User: An exposed phenylalanine stands out on the target, small ribosomal subunit protein uS8 from Hyphomicrobiales, and a nanobody sits over it. These are the sequences.

Target: MTDPLGDMLTRIRNALARRKSFVLAPYSVIRSKVLDVMQEEGYINGYVRVECGKGKYELKIELKYYKASPVIRNLKRISKSGRRIYVAVKDIPQVFNGLGITIISTSKGVMADHQARKCNVGGEVLCSIF

Starting nanobody: QVQLVESGGGLVQAGGSLRLSCTASGRTSGIWMVAWFRQAPGKEREFLATVDWDDGSTYYMDSVKGRFTISRDKGKNTVYLQMDSLKPEDTAVYYCTALAYSSSKSGYWGQGTQVTVSS

Predicted structure:
Amino acid sequence: MTDPLGDMLTRIRNALARRKSFVLAPYSVIRSKVLDVMQEEGYINGYVRVECGKGKYELKIELKYYKASPVIRNLKRISKSGRRIYVAVKDIPQVFNGLGITIISTSKGVMADHQARKCNVGGEVLCSIF
Amino acid sequence: QVQLVESGGGLVQAGGSLRLSCTASGRTSGIWMVAWFRQAPGKEREFLATVDWDDGSTYYMDSVKGRFTISRDKGKNTVYLQMDSLKPEDTAVYYCTALAYSSSKSGYWGQGTQVTVSS
């Protein structure tokens, strides 16, 4: 089984390296939830779901830059299909004293590490961004 | 637990070079990013550079880009900071830090190594 979330993150990373204004990725619920967190935390300008035929959907992700540099400096898939990483709330990774975030899938939703700590929930560490 | 030990600090004249090392020991298997920070007296800790443990990709703050080079040697569990064209403003305690996932704390810091750049 391929890693659909990892695929989207790779597409984003590649598009930022080429300074593109947007990138397309296949739709899924988990992908959109991760993008919601990225937008809320200021790493992307936004995204929209678009129909691309035969009941298929894509995500059009609007990439964000500051002074010609990508706002996303590093984007890493943590939990993978062959190696899932789950943590209790006390073990949630903190990216360089808050310079970045981790995105956690919890029983209360997909959220940033600081939100998961506030809600006192752990979960699956999906990715890290800074 | 992960232990980080910085070394290689010292006194150097302006314009000189220094290579810092940060060696990780203990349960190092979960490390995915390592970074260097510094703290000058009376100032906040300043992020300098980071390296991705798996693929070696790097990121630098503008203040050190072109002068400092971060690298890692997975075989020795060591991260380096090569500092060239040093200035008196680079005087600080230099710290390495590692991001790791485990059943314990996910962020680890070394004790620091002093770098002093004389004019």

How do they meet?

Model: That phenylalanine is target F96, a loop residue surrounded by binder M33, A35, F37, T50, T97 and L99. Nearby, binder D52 and D54 form salt bridges with target K76, and binder Y59 lies against target R73 and F130. Numbering is sequential along each chain, not by an antibody scheme.

The structures, and every verdict on whether binding rises, falls or holds, come from computation rather than measurement. Each trial mutates the binder and is compared with the baseline, the best design so far.

User: The first trial combines T97→Y and S103→V in CDR3. T97 rests against target F96, while S103 grazes target K90 and D91. What happens?

Model: The pair is expected to hurt badly, and no reliable binding pose emerges. Tyrosine may be too bulky beside target F96, though the valine could also contribute.

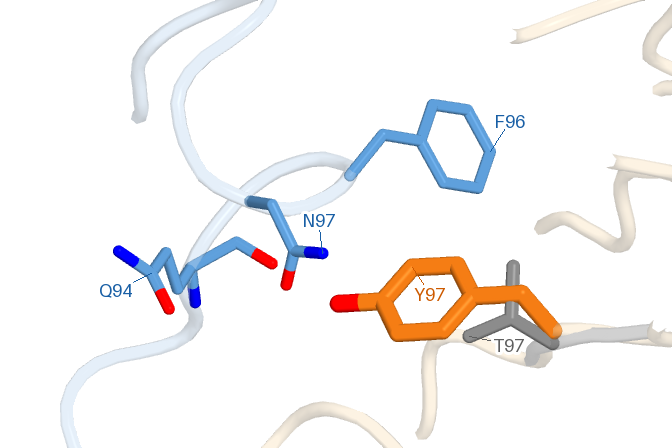
T97→Y overlaid on the earlier pose near target Q94, F96 and N97, with the old side chain gray, the new one orange and target residues blue. These views use one predicted model apiece and draw its polar contacts as dashes; the description keeps to bonds found in a majority of the models.

User: What about T97→M alone, at that same contact with target F96?

Model: Predicted affinity decreases sharply, again without a trustworthy pose. Methionine is flexible and often suits aromatic neighbors, so this suggests there is little room for a longer side chain.

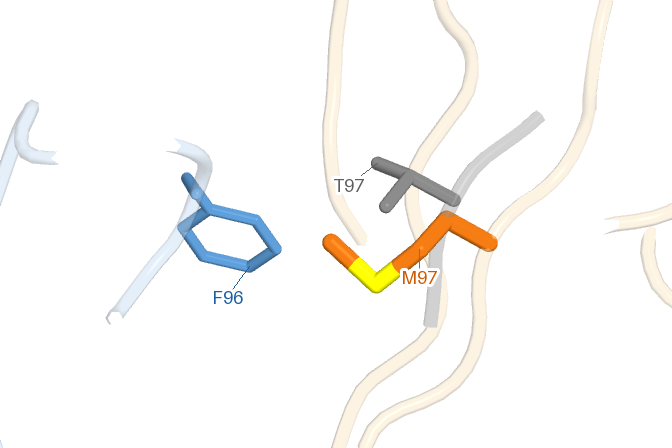
T97→M beside target F96.

User: Next come T50→N in CDR2 and T97→A. Both threonines touch target F96, and T50 also meets target F130.

Model: The predicted effect is positive, and this becomes the baseline. A97 still contacts target F96, whereas N50 only brushes target R73, N74 and F130. The pose shifts: binder Y59 gains a hydrogen bond to the target P70 backbone, and binder D62 one to target S69. Binder F47 trades target L99 for R73, and binder Y101 loses target I85. A smaller residue at 97 may let the nanobody settle differently, but the two mutations share the credit.

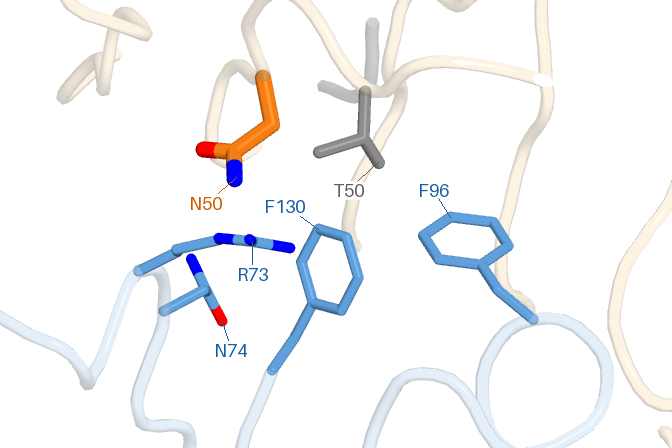
T50→N among target R73, N74, F96 and F130.

User: How do W32→M in CDR1 and D52→T in CDR2 fare? W32 now lies against target K76 and S128, and D52 pairs with that lysine.

Model: The modelled interaction gets much weaker, and the binder cannot be placed with confidence. Target K76 loses both an aromatic neighbor and a countercharge, and either loss could be responsible.

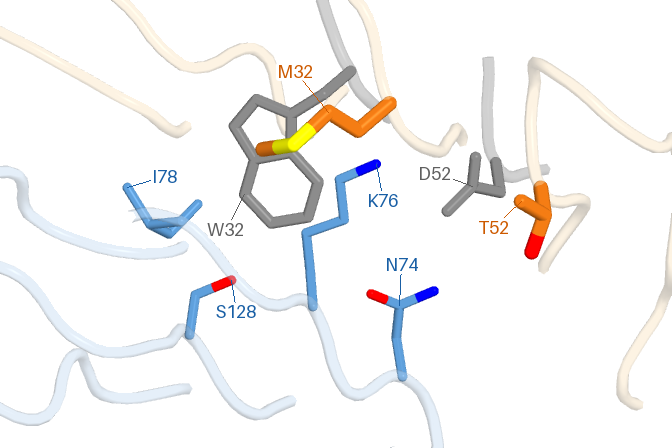
W32→M and D52→T near target N74, K76, I78 and S128.

User: Consider Y59→L with A97→H. The CDR2 tyrosine contacts target P70 and R73 and hydrogen-bonds to the proline's backbone; A97 touches target F96.

Model: This variant is far inferior by the score and has no dependable pose. Leucine cannot make the hydrogen bond, and histidine returns bulk to a spot that already seems cramped.

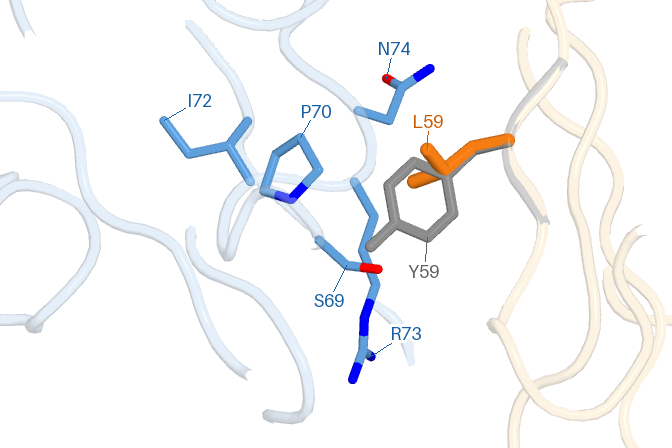
Y59→L overlaid on the earlier pose near target S69, P70, I72, R73 and N74.

User: And N50→K with Y101→S? N50 lightly touches target R73, N74 and F130, while Y101 in CDR3 leans on target I78.

Model: The predicted effect is strongly negative, leaving the pose unresolved. Lysine would bring positive charge toward target R73, and serine would give up the ring against target I78. Both are plausible costs.

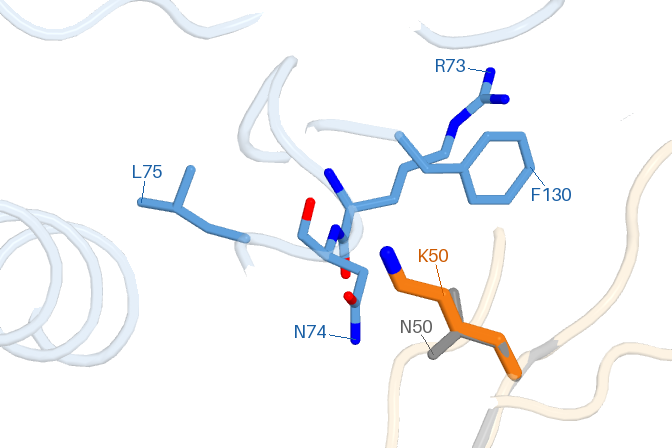
N50→K overlaid on the earlier pose near target R73, N74, L75 and F130.

User: Take D54→Y and Y59→F, both in CDR2. D54 forms a salt bridge with target K76, and Y59 bonds to the target P70 backbone.

Model: Predicted affinity decreases steeply, with no convincing complex. Phenylalanine keeps the ring but lacks the hydrogen-bonding hydroxyl, and tyrosine at 54 has no charge to offer the lysine. This trial cannot separate those losses.

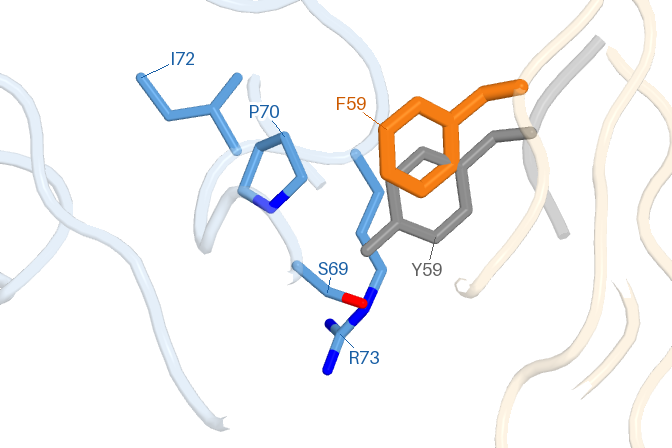
Y59→F near target S69, P70, I72 and R73.

User: What of D52→N and D54→G, replacing the two aspartates that pair with target K76?

Model: Together they are expected to hurt greatly, and no credible pose remains. Asparagine is close to aspartate in shape but neutral, and glycine has no side chain. Losing both salt bridges is the likely cause, although glycine could also loosen the loop.

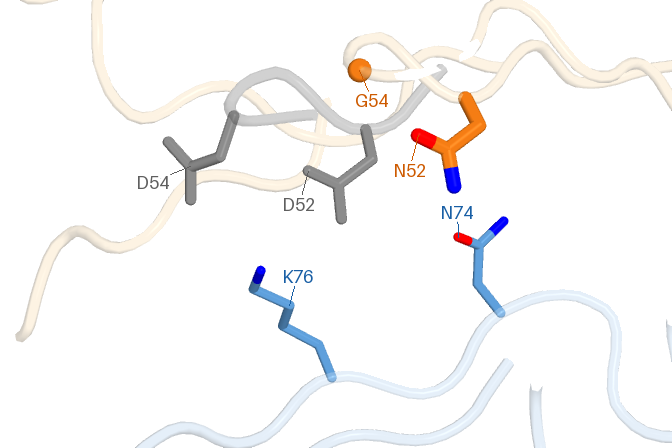
D52→N and D54→G near target N74 and K76.

User: S104 in CDR3 makes only glancing contact with target K90 and D91. What does S104→E do?

Model: The modelled interaction gets far weaker, and the binder's placement becomes uncertain. Such light contacts do not explain so large a drop. Repulsion from target D91 is possible, as is a change in the loop's shape.

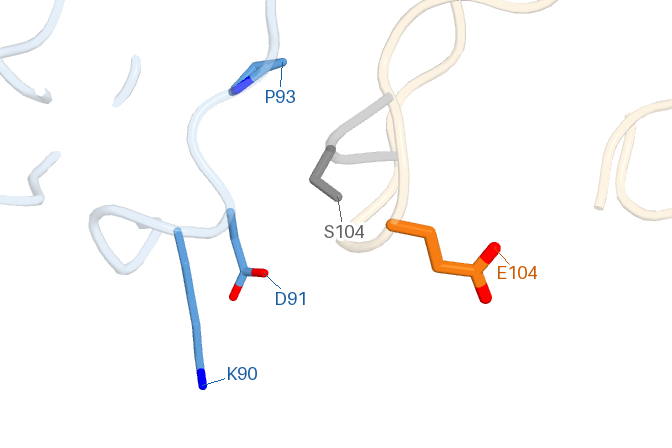
S104→E overlaid on the earlier pose near target K90, D91 and P93.

User: Now N50→T with A97→F. The asparagine skims target R73, N74 and F130, and the alanine meets target F96.

Model: The result is greatly inferior by the score and yields no reliable pose. The starting design accommodates threonine at 50, so suspicion falls mainly on phenylalanine. That would fit the results with tyrosine, methionine and histidine at 97.

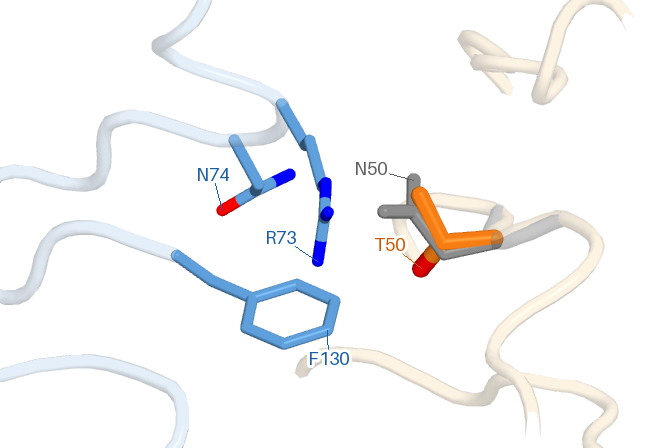
N50→T overlaid on the earlier pose near target R73, N74 and F130.

User: How about Y59→T by itself, where the tyrosine contacts target R73 and bonds to the target P70 backbone?

Model: Predicted affinity decreases dramatically, and no firm pose is found. This time the loss belongs to position 59 alone. Threonine has a hydroxyl, but is probably too short to reach that backbone or cover the arginine.

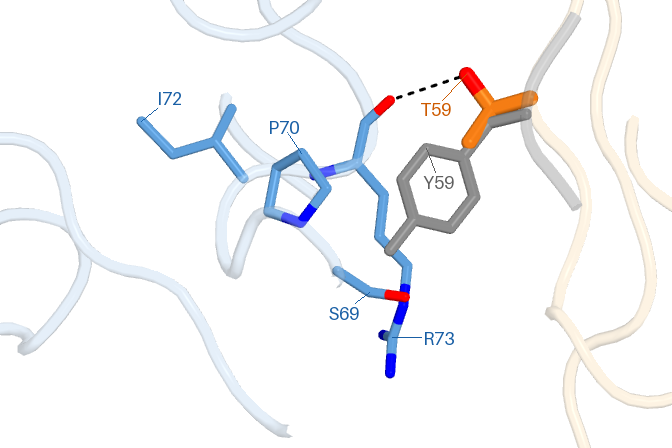
Y59→T near target S69, P70, I72 and R73.

User: The next trial pairs A97→T with S106→G. A97 touches target F96. S106, in CDR3, contacts target Q94, hydrogen-bonds to target N97 and makes a backbone-to-backbone bond with target F96.

Model: The predicted effect is heavily negative, with no well-defined complex. Glycine removes the serine hydroxyl and may make that backbone less steady. Threonine at 97 fits the starting design but might not suit the shifted pose.

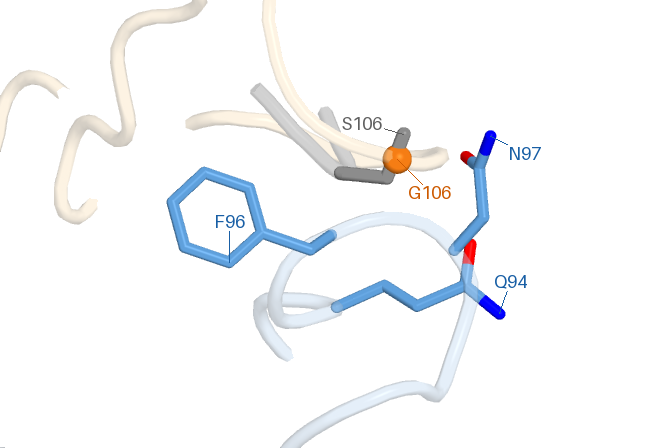
S106→G near target Q94, F96 and N97.

User: What follows from W32→Y and K105→G? The tryptophan contacts target K76 and S128, and the CDR3 lysine just reaches target Q94.

Model: The modelled interaction gets stronger, so both mutations enter the baseline. Y32 keeps those contacts, adds target I78 and hydrogen-bonds to target S128. G105 grazes target P93 and Q94, and binder D52 gains a hydrogen bond to target N74. Tyrosine seems to offer both an aromatic face and a well-placed hydroxyl, though glycine may contribute by letting CDR3 relax.

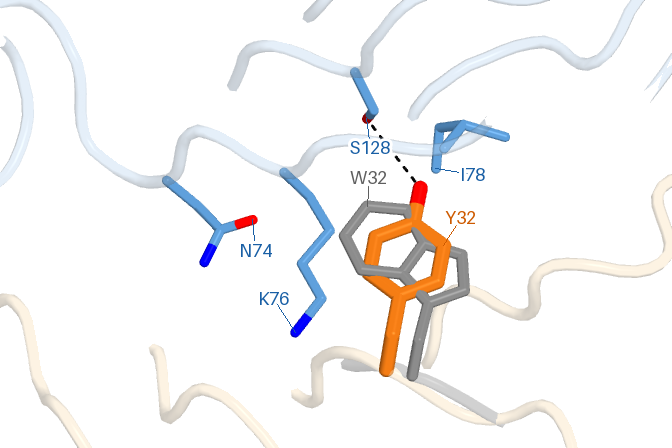
W32→Y among target N74, K76, I78 and S128.

User: Then L99→V and G107→D, both in CDR3. Binder L99 sits against target V95 and F96, while G107 hardly touches target Q94.

Model: These are expected to help, and both are carried forward. V99 retains the leucine's two partners. D107 presses against target Q94 and F96 and hydrogen-bonds to the backbone of target F96 and N97. A carboxylate is a good acceptor for backbone NH groups, so those bonds are a plausible source of the gain, but valine's share is unknown.

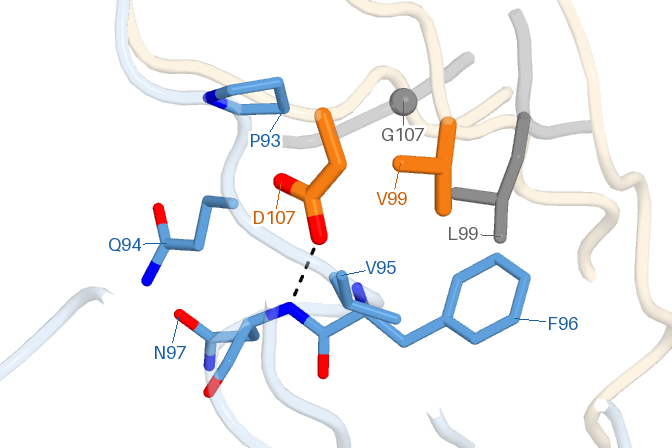
L99→V and G107→D along target P93, Q94, V95, F96 and N97.

User: Suppose S104→K joins D107→V. S104 still skims target K90 and D91, and D107 makes those backbone bonds.

Model: Predicted affinity decreases severely, and the model offers no secure pose. Valine's side chain cannot hydrogen-bond, and its branching may strain the loop. The lysine could matter too, since glutamate at 104 also fares poorly.

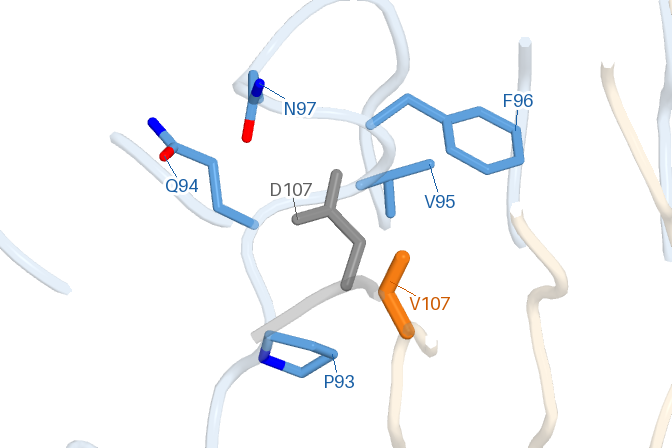
D107→V near target P93, Q94, V95, F96 and N97.

User: What about N50→H and Y59→H? N50 now rests on target F130, while Y59 contacts target R73 and bonds to the target P70 backbone.

Model: The variant is inferior by the score, so the baseline stands. H50 contacts target N74 and F130 and hydrogen-bonds to the target R73 backbone, and binder Y101 picks up target K76. H59 stays against target R73 but loses the bond to P70. That loss may outweigh the additions, since every replacement tried at 59 lacks tyrosine's long-reaching hydroxyl.

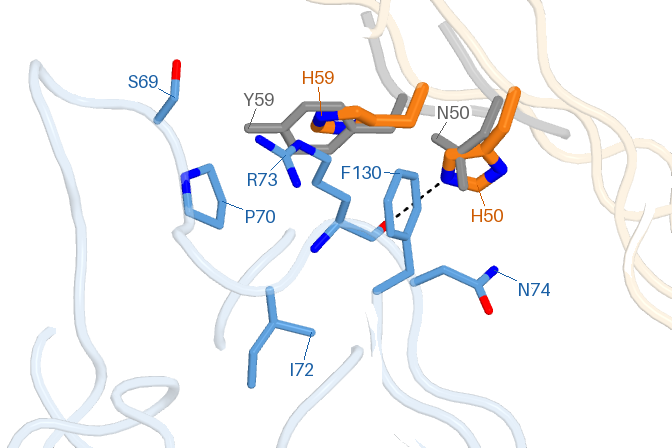
N50→H and Y59→H near target S69, P70, I72, R73, N74 and F130.

User: And M33→L in CDR1, where methionine contacts target N74, F96 and F130?

Model: Predicted affinity increases, making this the new baseline. L33 touches the same three residues, so the contacts alone do not explain the gain. Leucine is less flexible and may fit more snugly against the two phenylalanines.

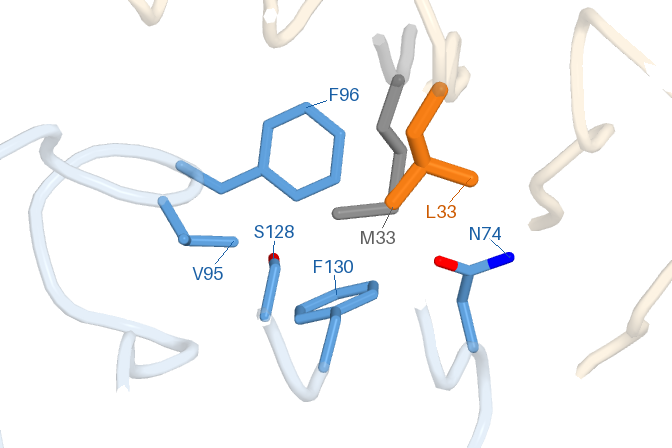
M33→L among target N74, V95, F96, S128 and F130.

User: Which design is best overall?

Model: The one just reached, carrying W32→Y, M33→L, T50→N, T97→A, L99→V, K105→G and G107→D. It is far superior to the start by the score, and its interface is predicted with confidence, although binder K65 sits near the like-charged target R19.

Final nanobody: QVQLVESGGGLVQAGGSLRLSCTASGRTSGIYLVAWFRQAPGKEREFLANVDWDDGSTYYMDSVKGRFTISRDKGKNTVYLQMDSLKPEDTAVYYCAAVAYSSSGSDYWGQGTQVTVSS

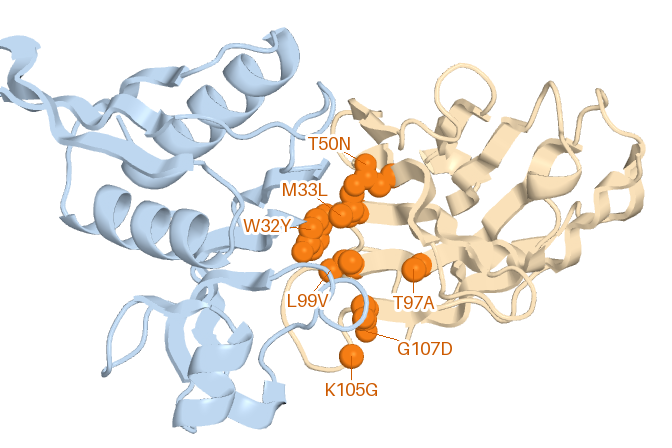
The whole final complex, with the target pale blue, the binder pale orange and side chains that differ from the start as orange spheres.

User: So what does this target want from a binder?

Model: The predictions favor a close-fitting hydrophobic pocket for target F96, lined by binder L33, A35, F37, A97, V99 and W109. Position 97 appears to need a small side chain, and leucine is preferred to methionine at 33.

Around that pocket they favor precisely placed polar groups: binder aspartates at 52 and 54 for target K76, and at 107 for the backbone of target F96 and N97. Binder tyrosines suit position 32, against target K76, I78 and S128, and position 59, against target R73 and the P70 backbone.

They disfavor bulk at binder 97, losing the acidic pair, replacing Y59 and putting a long charged residue at 104. Most of these preferences rest on paired mutations; only the effects of T97→M, S104→E, Y59→T and M33→L are isolated.